# Side-chain swaps in a minibinder against Parvarchaeum ThiamineS

The target was the ThiamineS protein from Parvarchaeum.

Target sequence: MEIKLNNINFGEKTVKIKNGSVKELLKKISLNDDSVILVGKQGKIYTKDEKIKNGEEIKVIEVFSGG

Starting binder: SSRELYREFLRYLKNEARTQRQIFRRFLELGREMIYSSKLSEREKRNLEREMIRNANEIYQISIEYDDLAEAKKGMGLLFEKNMRKIERLEAAQ

Modelled complex:
């Protein structure tokens, strides 16, 4: 499945993941769960144990990115 | 302790919070207390507070845009937990 990502640091990109796992997504973009909040369509907040739907668009908010 | 402040915030979300603004204000109140009661240097505390405010405001604006109180609670609860864990890691590294 393909997931479109948005982030202030890397801009826009699309990643392919196998099973919609948040953990798999974070590995693809080399970020730790503790360092991000993932916001989908309609403002849905994804936790690490949730599955991302095909065609989702995720805004990646980096927690403490400047620190 | 930072864990106790987190539990207090979760109780507030469950029992008291009625609006996104209330959640945002309580988040900042307890979050500041968590930061400034920590063992971190004053510079680290100021940096963490600045970042916490930035992150909280971003979640708040999203919650207002979609008018979704439940997601506001989820997002602010998650952010508070991540702030707590960051403080714990920084204290352990001292």
């Amino acid at each position: 499945m393909e997931i479109k990502l948005n982030n202030i640091n890397f801009g826009e990109k699309t990643v392919k993941i196998k099973n919609g796992s948040v953990k798999e997504l974070l590995k693809k973009i080399s970020l730790n769960d503790d360092s991000v909040i993932l916001v989908g369509k309609q403002g849905k907040i994804y936790t690490k144990d949730e599955k991302i739907k095909n065609g989702e668009e995720i805004k990646v908010i980096e927690v403490f990115s400047g620190g | 302790s930072s864990r106790e402040l987190y539990r207090e915030f979760l109780r507030y979300l469950k029992n008291e919070a009625r609006t996104q603004r209330q959640i945002f204000r309580r988040f900042l109140e307890l979050g500041r207390e968590m930061i400034y009661s920590s063992k971190l240097s004053e510079r680290e505390k100021r940096n963490l507070e600045r970042e916490m405010i930035r992150n909280a405001n971003e979640i708040y604006q999203i919650s207002i845009e979609y008018d979704d109180l439940a997601e506001a609670k989820k997002g602010m609860g998650l952010l508070f937990e991540k702030n707590m864990r960051k403080i714990e890691r920084l204290e352990a590294a001292q």

All structures and binding effects described here were predicted by computation, and none was measured experimentally.

## Round 1: Tyr66 to valine, Gly75 to alanine

With valine in place of Tyr66 and alanine in place of Gly75, the variant looked like a worse predicted binder than the starting design, which remained the reference. Tyr66, on binder helix 3, had rested against target Gln42 and Gly43, which valine only grazed. Ala75, on helix 4, gained packing against target Ile45, but binder Ile59 and Asn83 lost theirs. Neither swap could be blamed alone.

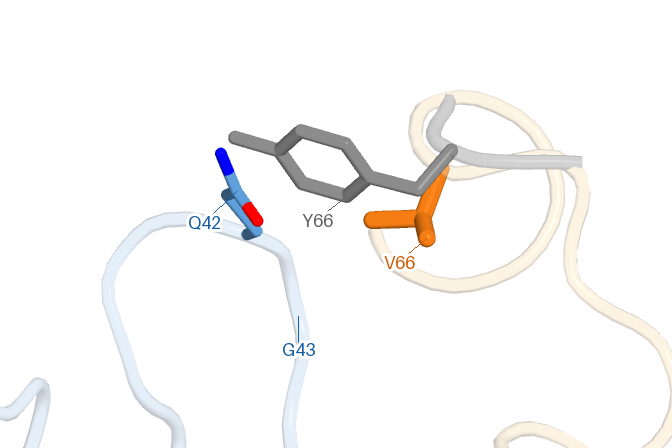
Valine in place of Tyr66 near target Gln42 and Gly43, with the old side chain gray, the new one orange and target residues blue. These views use one predicted model apiece and draw its polar contacts as dashes; the description keeps to bonds found in a majority of the models.

## Round 2: Lys74 to arginine, Arg85 to tryptophan

For the binder carrying arginine in place of Lys74 and tryptophan in place of Arg85, both on helix 4, predicted association was disfavored relative to the reference. Lys74 had formed a salt bridge with target Glu50 and a hydrogen bond to the target's Ile45 backbone. Arginine kept the charge but only packed against Ile45, suggesting a poorer geometric fit. Trp85 gave up a salt bridge to target Asp34.

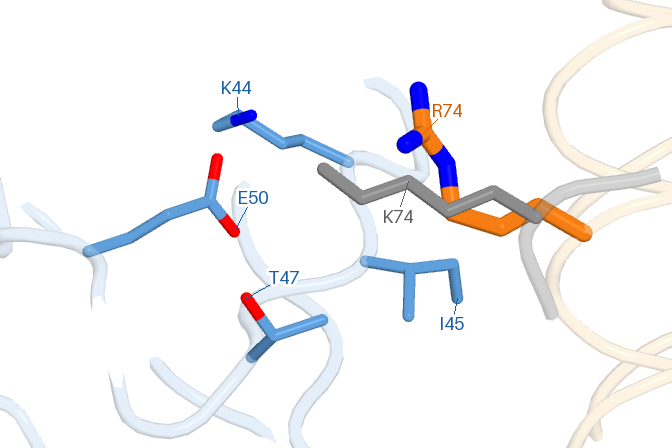
Arginine in place of Lys74, with target Lys44, Ile45, Thr47 and Glu50.

## Round 3: Glu51 and Glu71 to glutamine

In terms of predicted binding, glutamine in place of both Glu51 and Glu71 was an improvement, and this became the reference. Gln51, on helix 3, still lay against target Phe64. Gln71, on helix 4, kept its hydrogen bond to the target's Ile45 backbone and added packing against target Lys44. Neutral amides may be cheaper to bury than carboxylates, though the two contributions were not separated.

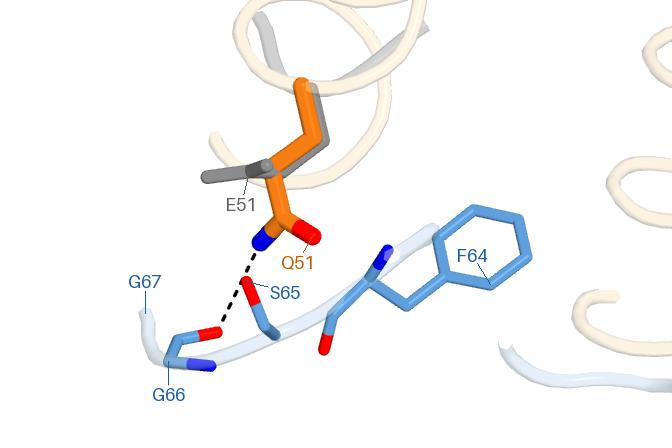
Glutamine in place of Glu51, with target Phe64, Ser65, Gly66 and Gly67.

## Round 4: Arg85 to tyrosine

The variant with tyrosine in place of Arg85 looked like a better binder in the prediction and became the reference. The salt bridge to target Asp34 disappeared, and tyrosine found no lasting partner. Nearby, binder Lys82 gained a hydrogen bond to the target's Val36 backbone and packing against Phe64, so any benefit was probably indirect.

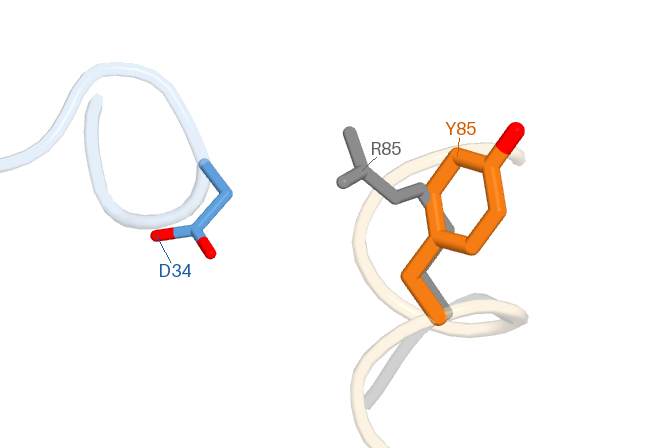
Tyrosine in place of Arg85, with target Asp34.

## Round 5: Gln51 to alanine, Asn83 to aspartate

With alanine in place of Gln51 and aspartate in place of Asn83, modelled association was strongly disfavored. In the reference, both residues had packed against target Phe64, and Gln51 had also hydrogen-bonded to target Ser65. Their replacements merely brushed target Val63, and binder Lys82 lost Phe64 too. Shortening one neighbor of this ring and charging another plausibly disrupted the packing around it.

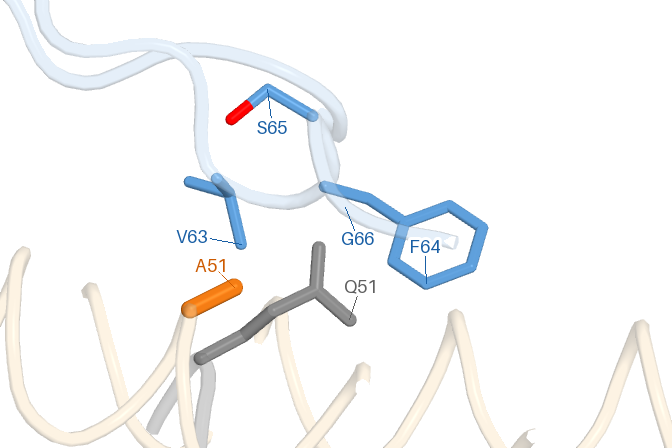
Alanine in place of Gln51, with target Val63, Phe64, Ser65 and Gly66.

## Round 6: Glu58 to tryptophan

For predicted binding, tryptophan in place of Glu58 was a step backward. This helix 3 glutamate had paired with target Lys59 and leaned on target Ile61, both strand residues. Tryptophan could not form the salt bridge and, despite its size, scarcely reached Ile61.

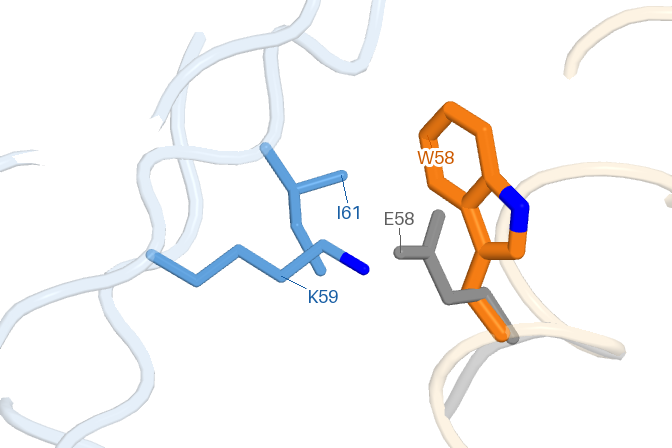
Tryptophan in place of Glu58, with target Lys59 and Ile61.

## Round 7: Lys14 to glutamate, Tyr85 to arginine

The variant with glutamate in place of Lys14, on helix 1, and arginine in place of Tyr85 was predicted to bind neither better nor worse, so the reference stood. Neither position held a stable target contact before or after. The restored arginine did not recover its salt bridge, and the result cast doubt on any specific need for tyrosine.

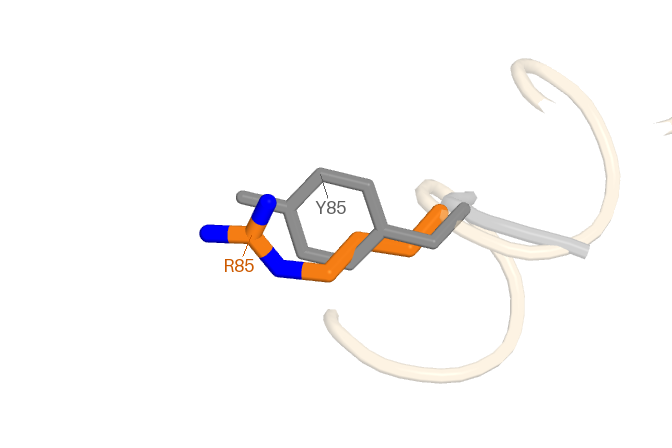
Arginine in place of Tyr85, with no target residue close enough to draw.

## Round 8: Tyr66 and Asn83 to glutamine

For the binder carrying glutamine in place of both Tyr66 and Asn83, computed association was less favorable than for the reference. Gln66 still met target Gln42 and Gly43, and Gln83 still met target Phe64, leaving the decline unexplained by contacts.

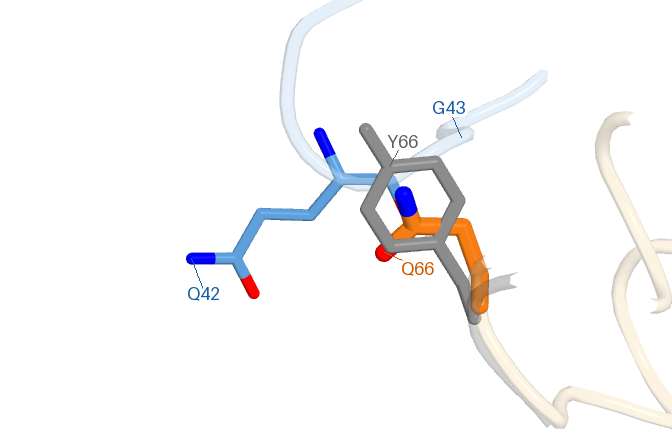
Glutamine in place of Tyr66, with target Gln42 and Gly43.

## Round 9: Leu78 to phenylalanine

Phenylalanine in place of Leu78 was a large step backward in predicted binding. Leucine, on helix 4, had sat against target Thr47. The ring reached target Ile45 as well, but binder Lys82, a turn away, lost its salt bridge to target Asp33. The added bulk may have disturbed how the helix was seated.

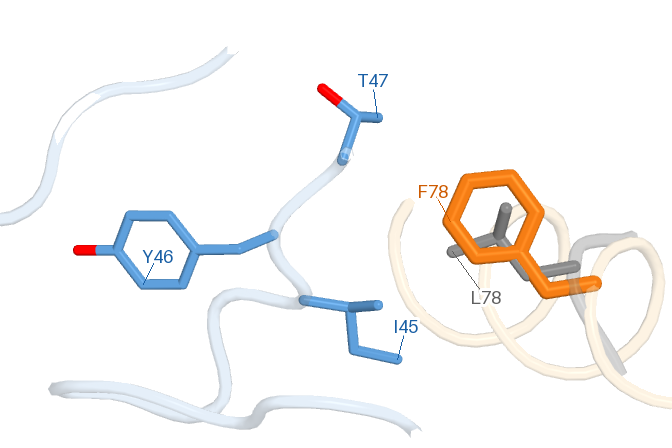
Phenylalanine in place of Leu78, with target Ile45, Tyr46 and Thr47.

## Round 10: Tyr66 to aspartate, Lys86 to arginine

With aspartate in place of Tyr66 and arginine in place of Lys86, the variant looked like a weaker binder in the model. Asp66 still touched target Gln42 and traded packing on Gly43 for a hydrogen bond to its backbone. Arg86, on helix 4, packed against target Phe64 as lysine had. These contacts offered no clear cause.

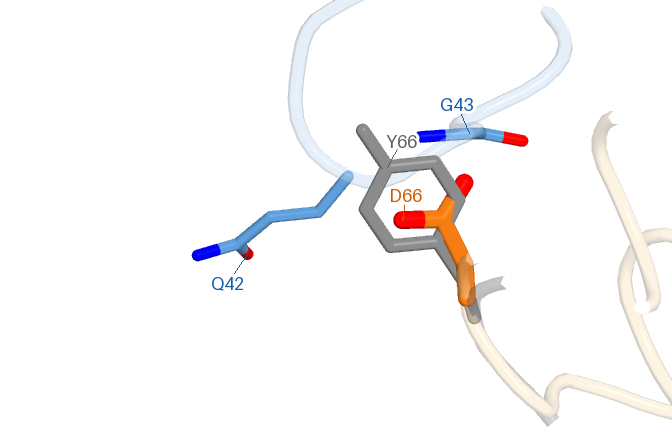
Aspartate in place of Tyr66, with target Gln42 and Gly43.

## Round 11: Glu44 to glutamine

With glutamine in place of binder Glu44, predicted association was on par with the reference, which was retained. Neither side chain at this helix 3 position engaged the target consistently, so the charge probably mattered little.

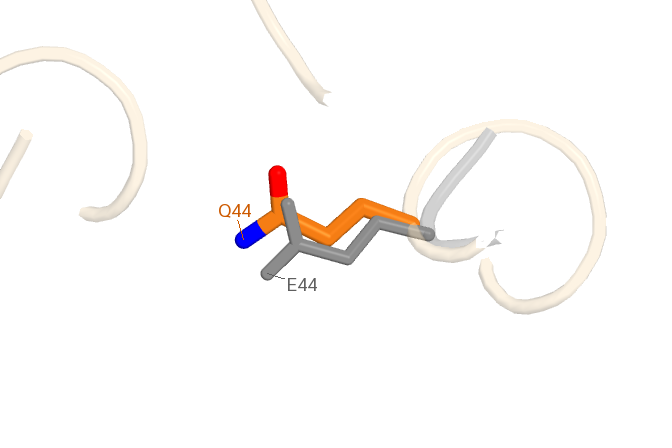
Glutamine in place of Glu44, with no target residue close enough to draw.

## Round 12: Arg54 to glutamine

In terms of modelled binding, glutamine in place of Arg54 was a setback. The helix 3 arginine had only skimmed target Ser65, and glutamine made no persistent contact. However, binder Asn55 moved its backbone hydrogen bond from target Val63 to Glu62, and binder Lys82 lost its Val36 hydrogen bond and Phe64 packing, suggesting a wider shift.

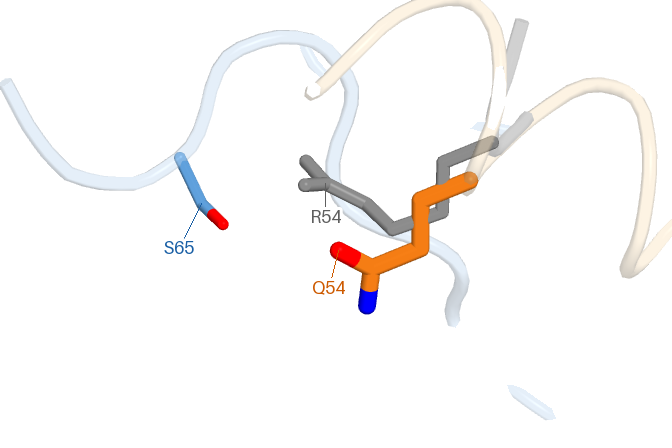
Glutamine in place of Arg54, with target Ser65.

## Round 13: Leu78 to isoleucine, Lys86 to glutamate

The variant with isoleucine in place of Leu78 and glutamate in place of Lys86 looked like a poorer predicted binder. Position 78 switched from target Thr47 to Ile37. Glu86 still touched target Phe64, but binder Arg89 lost its salt bridge to target Asp34. Either the altered branching or the negative charge near an acidic loop could have been responsible.

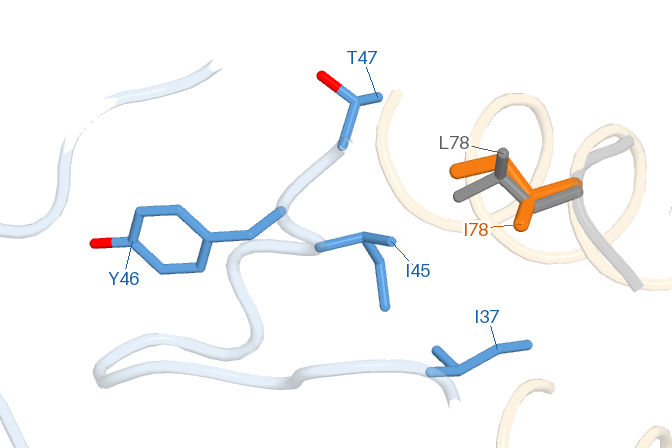
Isoleucine in place of Leu78, with target Ile37, Ile45, Tyr46 and Thr47.

## Round 14: Tyr66 to valine

For the binder carrying only valine in place of Tyr66, computed association matched the reference, and the swap was not kept. Valine preserved the packing against target Gln42 and Gly43, so the aromatic ring seemed dispensable. This pointed toward Ala75, or the combination, in round 1, although the reference had since changed.

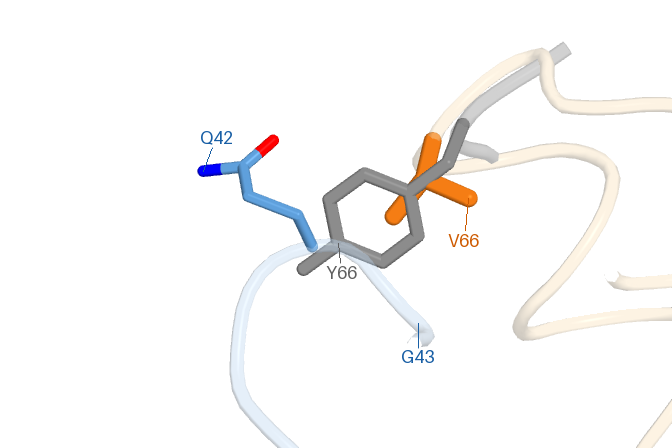
Valine in place of Tyr66, with target Gln42 and Gly43.

## Round 15: Tyr66 to isoleucine, Lys86 to phenylalanine

Isoleucine in place of Tyr66 with phenylalanine in place of Lys86 was a major loss in predicted binding. Both kept their target partners, but binder Asn55, Gln71 and Lys82 lost packing against target Val63, Lys44 and Phe64, respectively, while helix 3 gained contacts along target Lys59 to Glu62. Since valine had been tolerated at 66, Phe86 was the likelier, though unproven, cause.

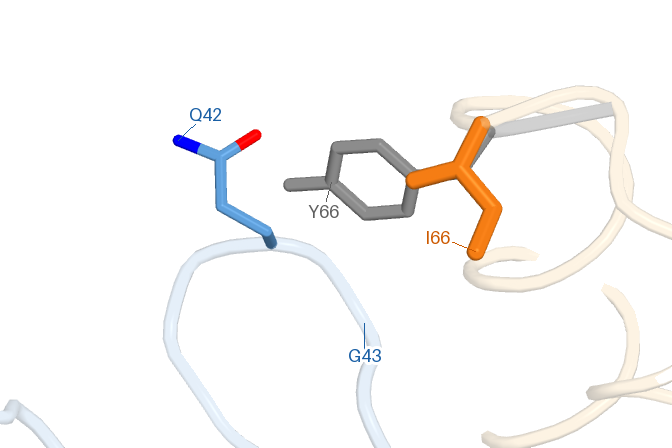
Isoleucine in place of Tyr66, with target Gln42 and Gly43.

## Round 16: Arg43 to lysine

The variant with lysine in place of binder Arg43 looked no better or worse in predicted binding and was set aside. The swap conserved the charge at a helix 3 position where neither residue made steady contact with the target.

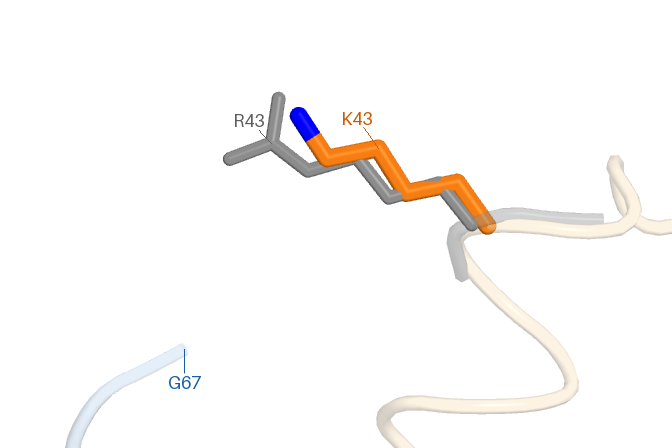
Lysine in place of Arg43, with target Gly67.

## Round 17: Asn47 to histidine, Gln51 to methionine

With histidine in place of binder Asn47 and methionine in place of Gln51, modelled association was level with the reference, which stayed. His47, on helix 3, just reached target Phe64, which asparagine had not engaged. Met51 lost the hydrogen bonds to target Ser65 but stayed against Phe64, suggesting that packing mattered more here.

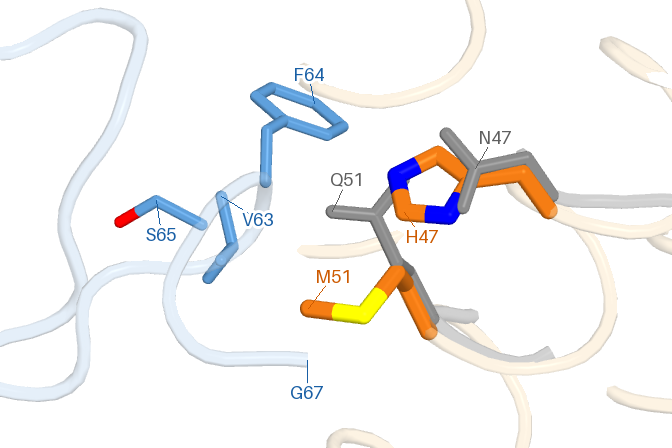
Methionine in place of Gln51 and histidine in place of Asn47, with target Val63, Phe64, Ser65 and Gly67.

## The final design

The best design came from round 4 and carried Gln51, Gln71 and Tyr85. It was predicted to bind better than the start, with a confidently modelled interface.

Final binder: SSRELYREFLRYLKNEARTQRQIFRRFLELGREMIYSSKLSEREKRNLERQMIRNANEIYQISIEYDDLAQAKKGMGLLFEKNMYKIERLEAAQ

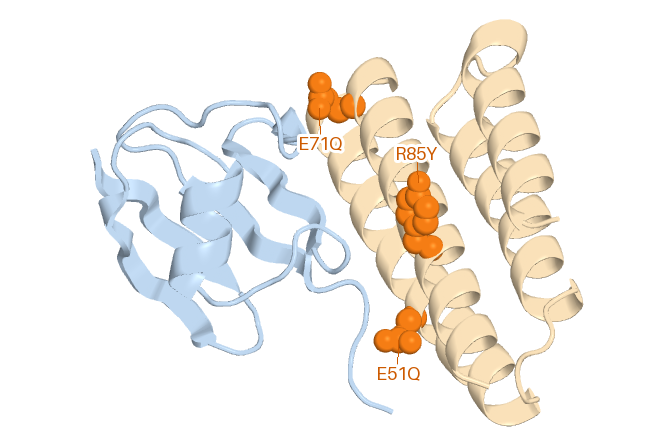
The final complex, with the target pale blue, the binder pale orange and the side chains changed from the start as orange spheres.

## What this target wants

The predictions favored helices 3 and 4 enclosing target Phe64 with Leu48, Gln51, Lys82, Asn83 and Lys86, while binder Ile62 and Leu79 covered target Val39, Ile37 and Val63. Long, neutral side chains suited position 51, leucine suited 78, and tyrosine or valine served at 66. Binder Asn55 and Gln71 supplied hydrogen bonds to the target backbone.

The preferred designs also paired binder Glu58, Lys74, Lys82 and Arg89 with target Lys59, Glu50, Asp33 and Asp34, respectively. The predictions argued against aromatic bulk at 58 or 78 and against glutamine at 54. More tentatively, because the swaps came in pairs, they discouraged replacing Lys74, Asn83 or Lys86, or trimming position 51 to alanine.